# Editing a minibinder against a HEPN domain-containing protein

The target is a HEPN domain-containing protein from *Aestuariivivens*.

Target sequence: MKNQSTQLFEKAFKNLTEANKELYRPEEDIIAYSICKNSQMAIMNFLKGYLSKRGVNPDAYKTIDQLFDKCKTLNKNFEKIDLSNLNCTNHEMDSRYCHEVSKINTCFATANNLYAFLKDEKELTS

Starting binder sequence: SEEERERKLERILLKVALRFSQRSFDFLMSIAQAKYLQAQNKARKEFEKKLKEIKEENPDASEDELREKMEKAAEEYFEKFKKQVEEEIKKQ

Predicted complex (target, then binder):
């Protein structure tokens, strides 16, 4: 049986993988909403996974902003992750956010940045 | 129609911009250098500005012409970013 942190990190990686796979489809078949949704889910699940690893109940937090603020109190190095351009940080999920390429790419880039950060900090393994 | 053309251009822009992000992240991960994430964010934002300029400067260009210009810009901006990171590593 895997612990909650490991399950959340695996879910986040699956979300990121799904977003990446969409970019290899023909242009006419790419579903922008899927890339955006999976990127937002990856961000949330990475942050929840970190909280769970540090003994904090992630279910106490509903938005990316709430999750991220808590993560920063536990590890100030999270300040290296730039969330300033994410308009979706203060709600659970916002499909309206997913209508512009720059906003989708901000979500996608943030998800990848968070993965790289957590991997570099050696947090993704037990 | 104009709406149909805009939808097609939006998908081209989406694919090129996100592929640039993907390549630059893959590069950083291949060299285990997460400390360059801020530089990568800057490069991404500069490239997105370039893509917008290409679209605005070429209102009569075909989809294929715009795709070619945007993909060429993606190669140029990625190589610039990669070189900058490699040079910074050499100084260390």
């Amino acid at each position: 049986m895997k612990n909650q942190s490991t399950q959340l990190f695996e879910k986040a990686f699956k979300n990121l993988t799904e977003a990446n796979k969409e970019l290899y489809r023909p242009e006419e078949d790419i579903i922008a909403y899927s890339i955006c949704k999976n990127s937002q889910m990856a961000i949330m699940n990475f942050l929840k996974g970190y909280l769970s690893k540090r003994g904090v109940n992630p279910d106490a937090y509903k938005t990316i902003d709430q999750l991220f603020d808590k993560c920063k109190t536990l590890n100030k190095n999270f300040e290296k992750i730039d969330l300033s351009n994410l308009n979706c940080t203060n709600h659970e999920m916002d499909s309206r956010y997913c209508h512009e390429v720059s906003k989708i790419n901000t979500c996608f880039a943030t998800a990848n940045n968070l993965y790289a950060f957590l991997k570099d900090e050696k947090e993704l393994t037990s | 129609s104009e709406e149909e053309r805009e939808r097609k251009l939006e998908r081209i822009l989406l694919k090129v911009a996100l592929r640039f992000s993907q390549r630059s992240f893959d590069f950083l991960m291949s060299i285990a250098q997460a400390k360059y994430l801020q530089a990568q964010n800057k490069a991404r934002k500069e490239f997105e500005k370039k893509l917008k300029e290409i679209k605005e400067e070429n209102p009569d260009a075909s989809e294929d012409e715009l795709r070619e210009k945007m993909e060429k810009a993606a190669e140029e901006y990625f190589e610039k970013f990669k070189k900058q990171v490699e040079e910074e590593i050499k100084k260390q």

Every structure, gain, loss and tie described here is a computational estimate, not a measurement.

## Round 1: p.Leu14Asp and p.Ser21Gly

With these two edits, the binder comes out far behind the starting design in the prediction. In the binder's first helix, Leu14 rests against target Ala32, Val101 and Ile104, while Ser21 hydrogen-bonds to target Asn105 and meets Phe108. The variant cannot be placed reliably on the target. Aspartate would bring charge into a nonpolar patch, and glycine removes a hydroxyl and tends to loosen helices, so either could be responsible. The starting sequence remains the working design.

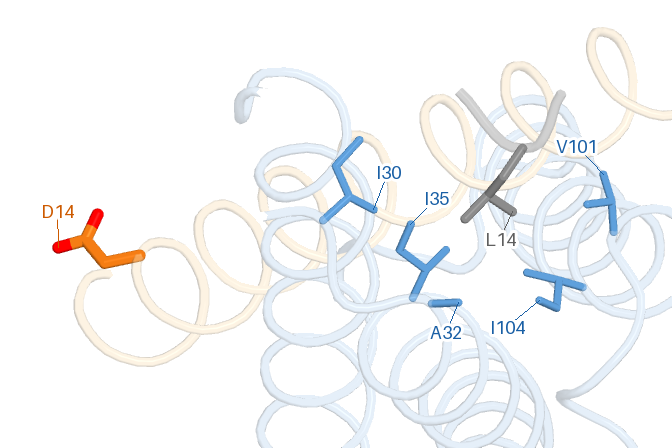
p.Leu14Asp on the earlier pose near target Ala32, Val101 and Ile104, with the old side chain gray, the new one orange and target residues blue. In every panel, a dashed line is a polar contact in that particular model; some don't hold up in repeat predictions, and the text doesn't count them.

## Round 2: p.Ala32Leu and p.Asn41Tyr

The prediction puts this pair far behind, and it is dropped. Binder Ala32, in a loop, only grazes target Asp120, whereas Asn41, in the second helix, hydrogen-bonds to target Asn113. No dependable pose emerges. Both replacements add bulk, and tyrosine may be too long to reproduce the amide's bond.

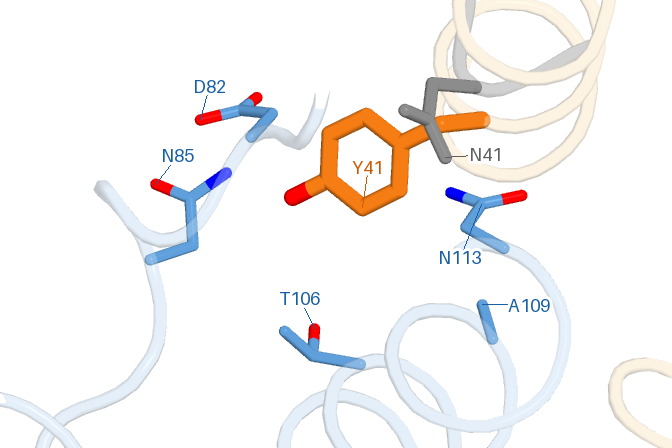
p.Asn41Tyr on the earlier pose near target Asp82, Asn85 and Asn113.

## Round 3: p.Ala17Val and p.Leu18Ser

This variant falls far behind in the prediction and is set aside. Binder Ala17 lightly brushes target Val101 and Asn105, while Leu18 nestles among target Leu23, Ile35, Asn105 and Phe108. The new pose is uncertain. Serine would leave that largely nonpolar hollow underfilled, though branched valine could also disturb the helix.

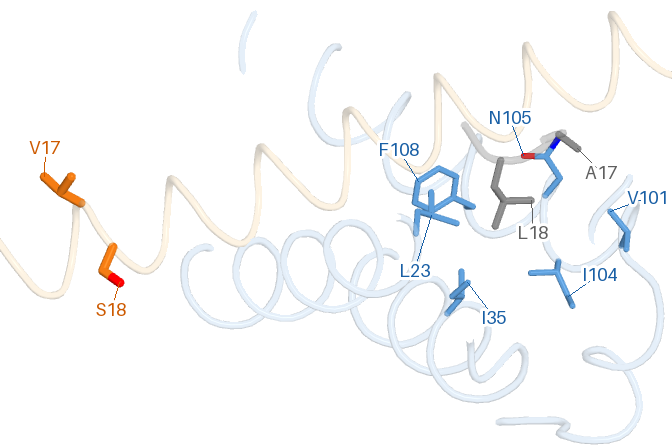
p.Leu18Ser and p.Ala17Val on the earlier pose near target Leu23, Ile35, Asn105 and Phe108.

## Round 4: p.Arg11Asn and p.Lys15Gln

Together these edits land far behind in the prediction, so neither is kept. In the first helix, binder Arg11 lies against target Glu28, and Lys15 touches target Ile30 while hydrogen-bonding to the backbone of target Arg25. The model finds no convincing placement for the variant. Shorter, neutral side chains may lose both reach and attraction to this acidic stretch.

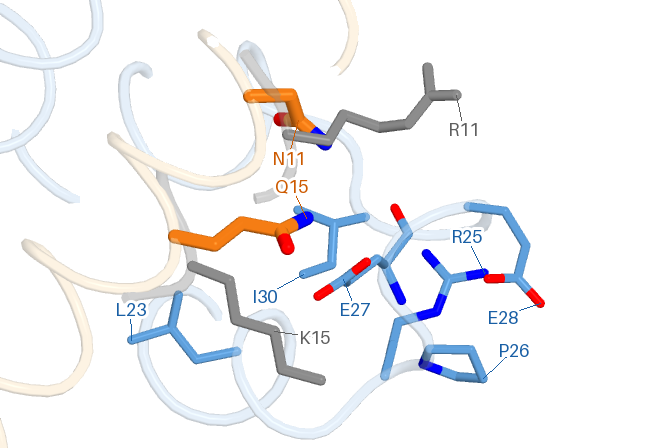
p.Lys15Gln and p.Arg11Asn on the earlier pose near target Arg25, Glu28 and Ile30.

## Round 5: p.Ala34Ser and p.Leu37Asn

This pair comes out ahead in the prediction and becomes the working design. At binder loop position 34, serine keeps alanine's contacts with target Ala116 and Asp120 and adds hydrogen bonds to Asp120 through its side chain and backbone. Binder Asn37 stays against target Asn113 but gives up leucine's contact with Ala116. The backbone of binder Ala17 also gains a bond to target Asn105. A hydroxyl suits a carboxylate partner, although the edits' contributions cannot be separated.

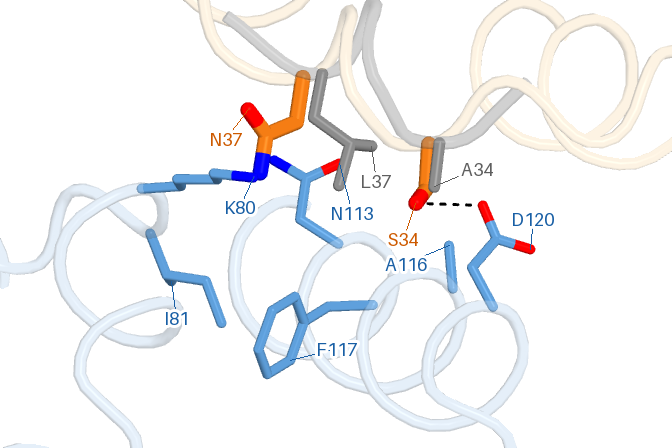
p.Ala34Ser and p.Leu37Asn near target Asn113, Ala116 and Asp120.

## Round 6: p.Phe25Ala

The single edit moves the binder ahead in the prediction and is carried forward. Alanine, in the first helix, touches target Asn112 just as phenylalanine does. Elsewhere, binder Ser21 now meets target Ala109, and binder Gln40 hydrogen-bonds to target Asn113. Removing the ring plausibly lets the helices settle closer to the target.

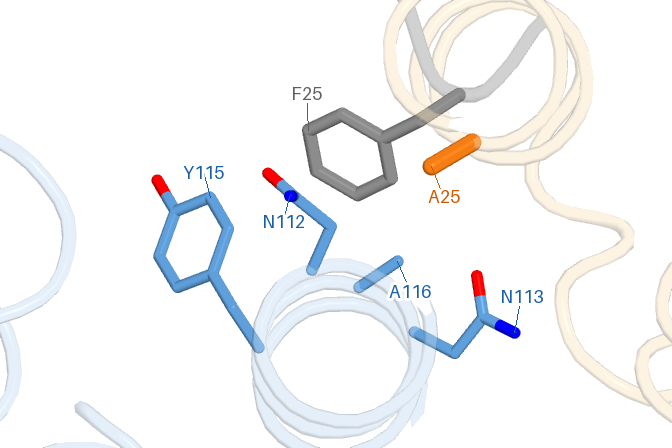
p.Phe25Ala near target Asn112, Tyr115 and Ala116.

## Round 7: p.Ala17Ser and p.Ser34Gln

These edits leave the design far behind in the prediction and are discarded. Binder Ser17 preserves the backbone bond to target Asn105. Gln34 still touches target Ala116 and Asp120 but loses serine's hydrogen bonds, and binder Arg44 slips off Asn105. Glutamine may be too long for the loop's geometry, though Ser17 could share the cost.

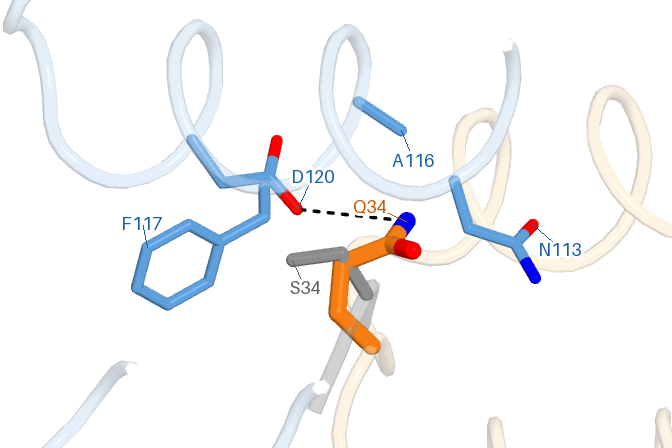
p.Ser34Gln near target Ala116, Phe117 and Asp120.

## Round 8: p.Lys35Arg

The variant comes out about level in the prediction, so the working design stands. Lys35, in the binder's loop, has no lasting target contact, and arginine only skims target Lys80. Exchanging positive side chains at this edge appears to matter little.

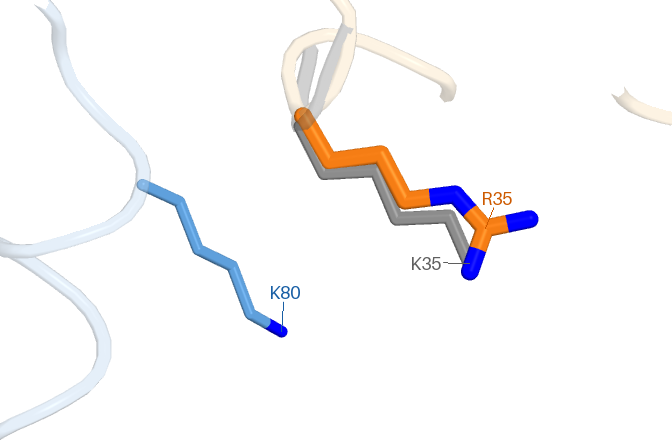
p.Lys35Arg near target Lys80.

## Round 9: p.Leu14Ile and p.Arg44Gln

In the prediction, the pair finishes far behind and is not retained. Binder Ile14 reaches target Val101 but loses leucine's contacts with Ala32 and Ile104, suggesting that shape matters alongside hydrophobicity. In the second helix, Gln44 keeps target Asn105 but gives up arginine's contact with Ala109 and hydrogen bond to Thr106. The backbone bond from binder Ala17 also disappears. Either edit could explain the decline.

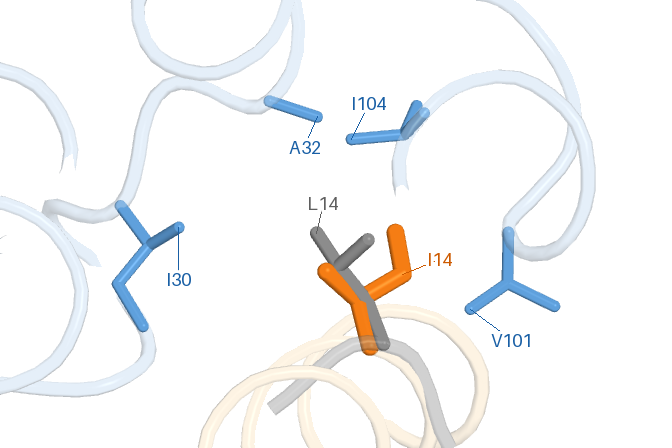
p.Leu14Ile near target Ala32, Val101 and Ile104.

## Round 10: p.Leu18Phe and p.Arg19Met

The prediction places this combination far behind, leaving the working design unchanged. Binder Leu18 occupies the hollow by target Leu23, Ile35 and Phe108, while Arg19 only brushes Leu23 at this stage. The variant has no trustworthy pose. With round 3, this suggests a site sized for leucine, though neither round changes position 18 alone.

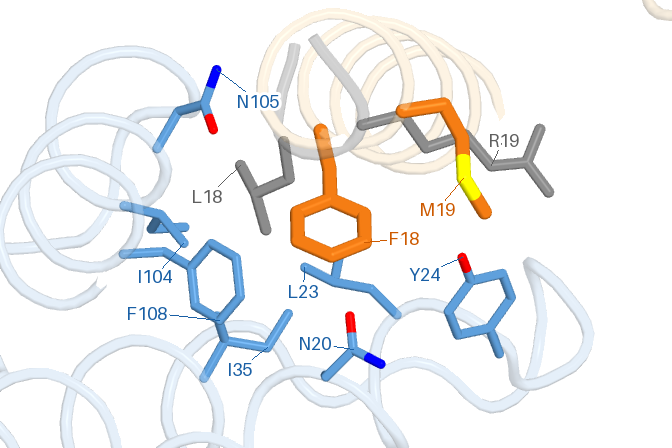
p.Leu18Phe and p.Arg19Met near target Leu23, Tyr24, Ile35 and Phe108.

## Round 11: p.Lys35Asp and p.Arg67His

With both edits, the binder comes out behind in the prediction, and they are dropped. Binder Asp35 forms a new salt bridge with target Lys80. In the third helix, however, His67 replaces arginine's salt bridge to target Glu27 with a hydrogen bond, and binder Lys15 loses its bond to the backbone of target Arg25. The new charge pair apparently fails to offset these losses.

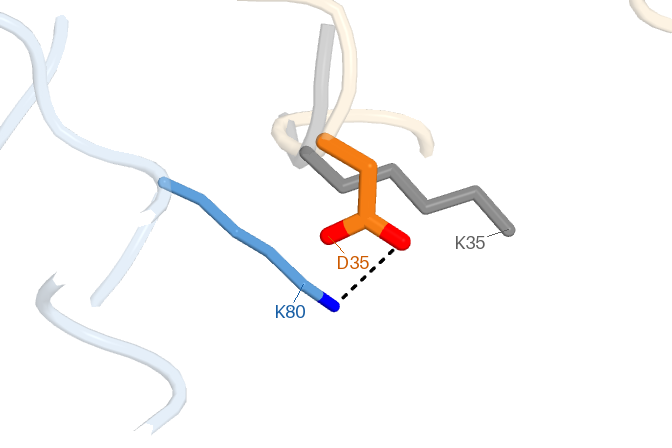
p.Lys35Asp near target Lys80.

## Round 12: p.Gln38Asn and p.Met70Phe

The pair roughly ties with the working design in the prediction and is not adopted. Binder Gln38, in the second helix, grazes target Lys80 and Asp82, and asparagine does likewise while also brushing Ile81. Position 70, in the third helix, has no persistent target contact with either side chain. Such marginal involvement fits the tie.

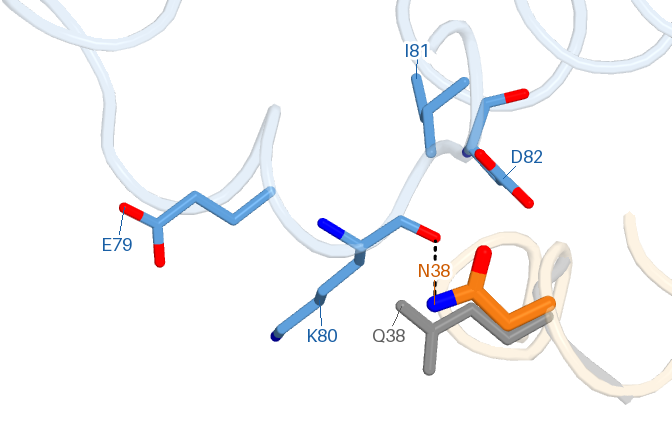
p.Gln38Asn near target Lys80, Ile81 and Asp82.

## Round 13: p.Ala17Met and p.Ala25His

This variant ends up far behind in the prediction and is set aside. Binder Ala17 bonds through its backbone to target Asn105, and Ala25 sits against target Asn112. The variant's placement is unreliable. Enlarging both side chains may hold the first helix away from the target, consistent with the benefit of trimming position 25 earlier.

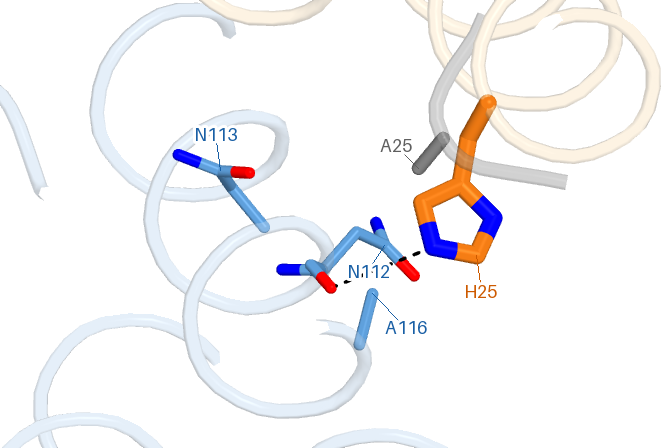
p.Ala25His near target Asn112, Asn113 and Ala116.

## Round 14: p.Ser34Thr

Threonine comes out behind in the prediction, so serine stays. Binder Thr34 retains the contacts with target Ala116 and Asp120 and the side-chain bond to Asp120, but the backbone bond is lost. Its extra methyl group may shift the loop.

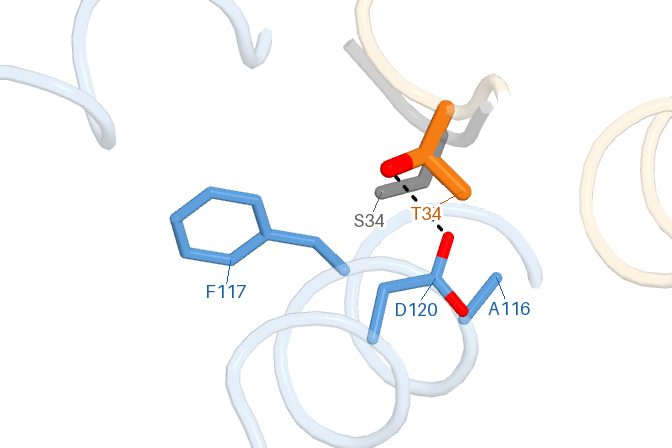
p.Ser34Thr near target Ala116, Phe117 and Asp120.

## Round 15: p.Ser21Thr and p.Gln38Asn

The prediction puts these edits ahead, and both enter the working design. Like serine, binder Thr21 hydrogen-bonds to target Asn105 and lies against Phe108 and Ala109. Asn38 merely skims target Lys80. Binder Arg19 now rests on target Leu23 and Gln22 regains its bond to target Tyr24, while Met29 leaves target Lys119. Threonine's methyl may improve the fit. The tie in round 12 points toward Thr21 as the contributor, but does not isolate it.

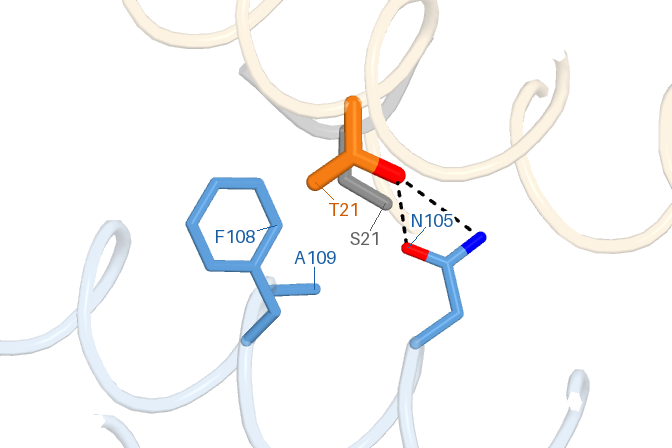
p.Ser21Thr near target Asn105, Phe108 and Ala109.

## Round 16: p.Ala25Gly and p.Arg44Trp

This combination falls behind in the prediction and is discarded. Binder Gly25 loses alanine's contact with target Asn112. Trp44 touches target Asn105 but, like glutamine earlier, loses Ala109 and the bond to Thr106. Hydrogen bonds from binder Ala17 and Asn37 also vanish. Glycine may trim too much, and a rigid ring may substitute poorly for arginine's flexible, polar reach.

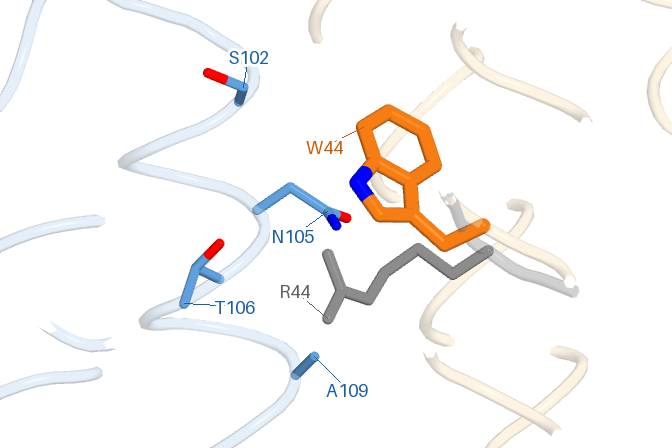
p.Arg44Trp near target Asn105, Thr106 and Ala109.

## Round 17: p.Ser34His

Histidine comes out far behind in the prediction and is not kept. Binder His34 preserves serine's hydrogen bonds to target Asp120 and adds contact with Phe117, so the local contacts do not explain the result. Farther away, binder Gln22 loses target Tyr24, and Asn37 loses its bond to the backbone of target Asn113. Accommodating the ring may displace the wider interface.

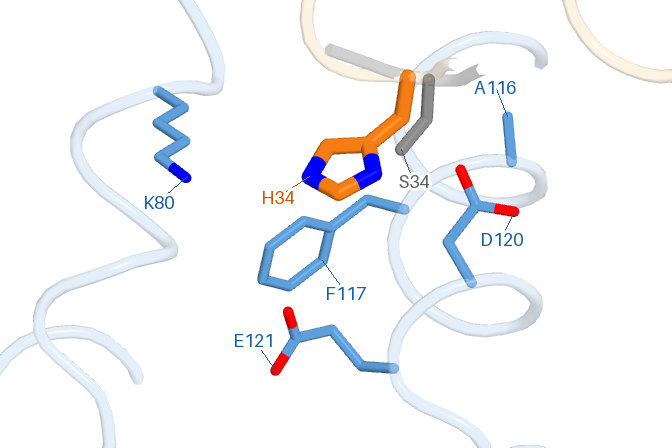
p.Ser34His near target Ala116, Phe117 and Asp120.

## Round 18: p.Asn41Leu

The edit leaves the binder behind in the prediction, so asparagine stays. Binder Leu41 cannot make the side-chain hydrogen bond to target Asn113 and only grazes Asp82 and Asn85. Bonds from binder Ala17 and Asn37 also go, despite a new one between Glu48 and target Ser102. A compact amide seems to suit this polar site.

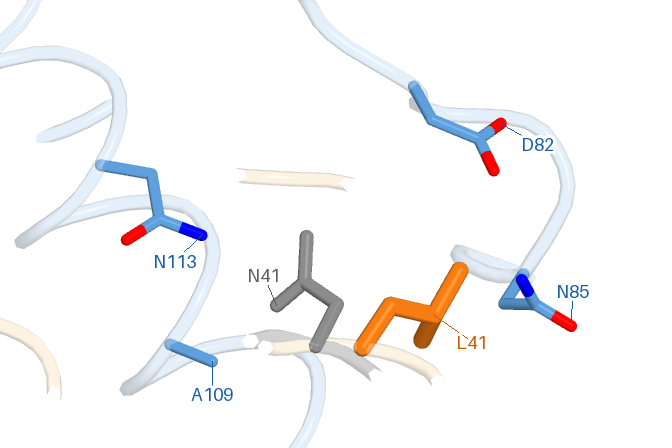
p.Asn41Leu near target Asp82, Asn85 and Asn113.

## The resulting design

The best design is the one from round 15, carrying p.Ser21Thr, p.Phe25Ala, p.Ala34Ser, p.Leu37Asn and p.Gln38Asn. It comes out far ahead of the start in the prediction, with a confidently modelled interface.

Final binder sequence: SEEERERKLERILLKVALRFTQRSADFLMSIAQSKYNNAQNKARKEFEKKLKEIKEENPDASEDELREKMEKAAEEYFEKFKKQVEEEIKKQ

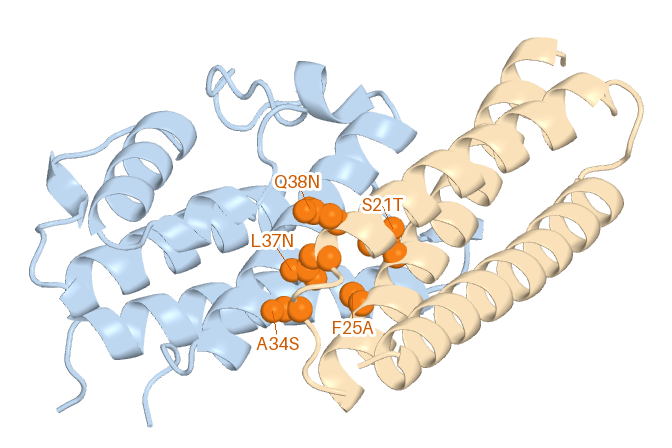
The final complex, with the target pale blue, the binder pale orange and side chains that differ from the start as orange spheres.

## What this target wants from a binder

The predictions favor leucines at binder positions 14 and 18, covering the target's nonpolar patch of Leu23, Ala32, Ile35, Val101, Ile104 and Phe108. Along the same helix, they favor alanine at 17 and 25 and threonine at 21, facing target Asn105 through Asn112. Binder Gln22 and Met29 extend this face to target Tyr24 and Tyr115.

Around that core, the favored polar pairings are binder Ser34 with target Asp120, binder Asn37 and Asn41 with target Asn113, and binder Arg44 with target Thr106. Long, positive side chains at binder 11, 15 and 67 suit the target stretch from Arg25 to Ile30. Binder positions 35, 38 and 70 appear more tolerant.

The clearest things to avoid, each supported by a single-edit comparison, are phenylalanine at 25, threonine or histidine at 34, and leucine at 41. Paired edits also caution against reshaping the two leucines, enlarging position 17 or replacing Arg44. Overall, the predictions favor compact side chains that preserve the surrounding hydrogen bonds over bulkier ones that add a local contact.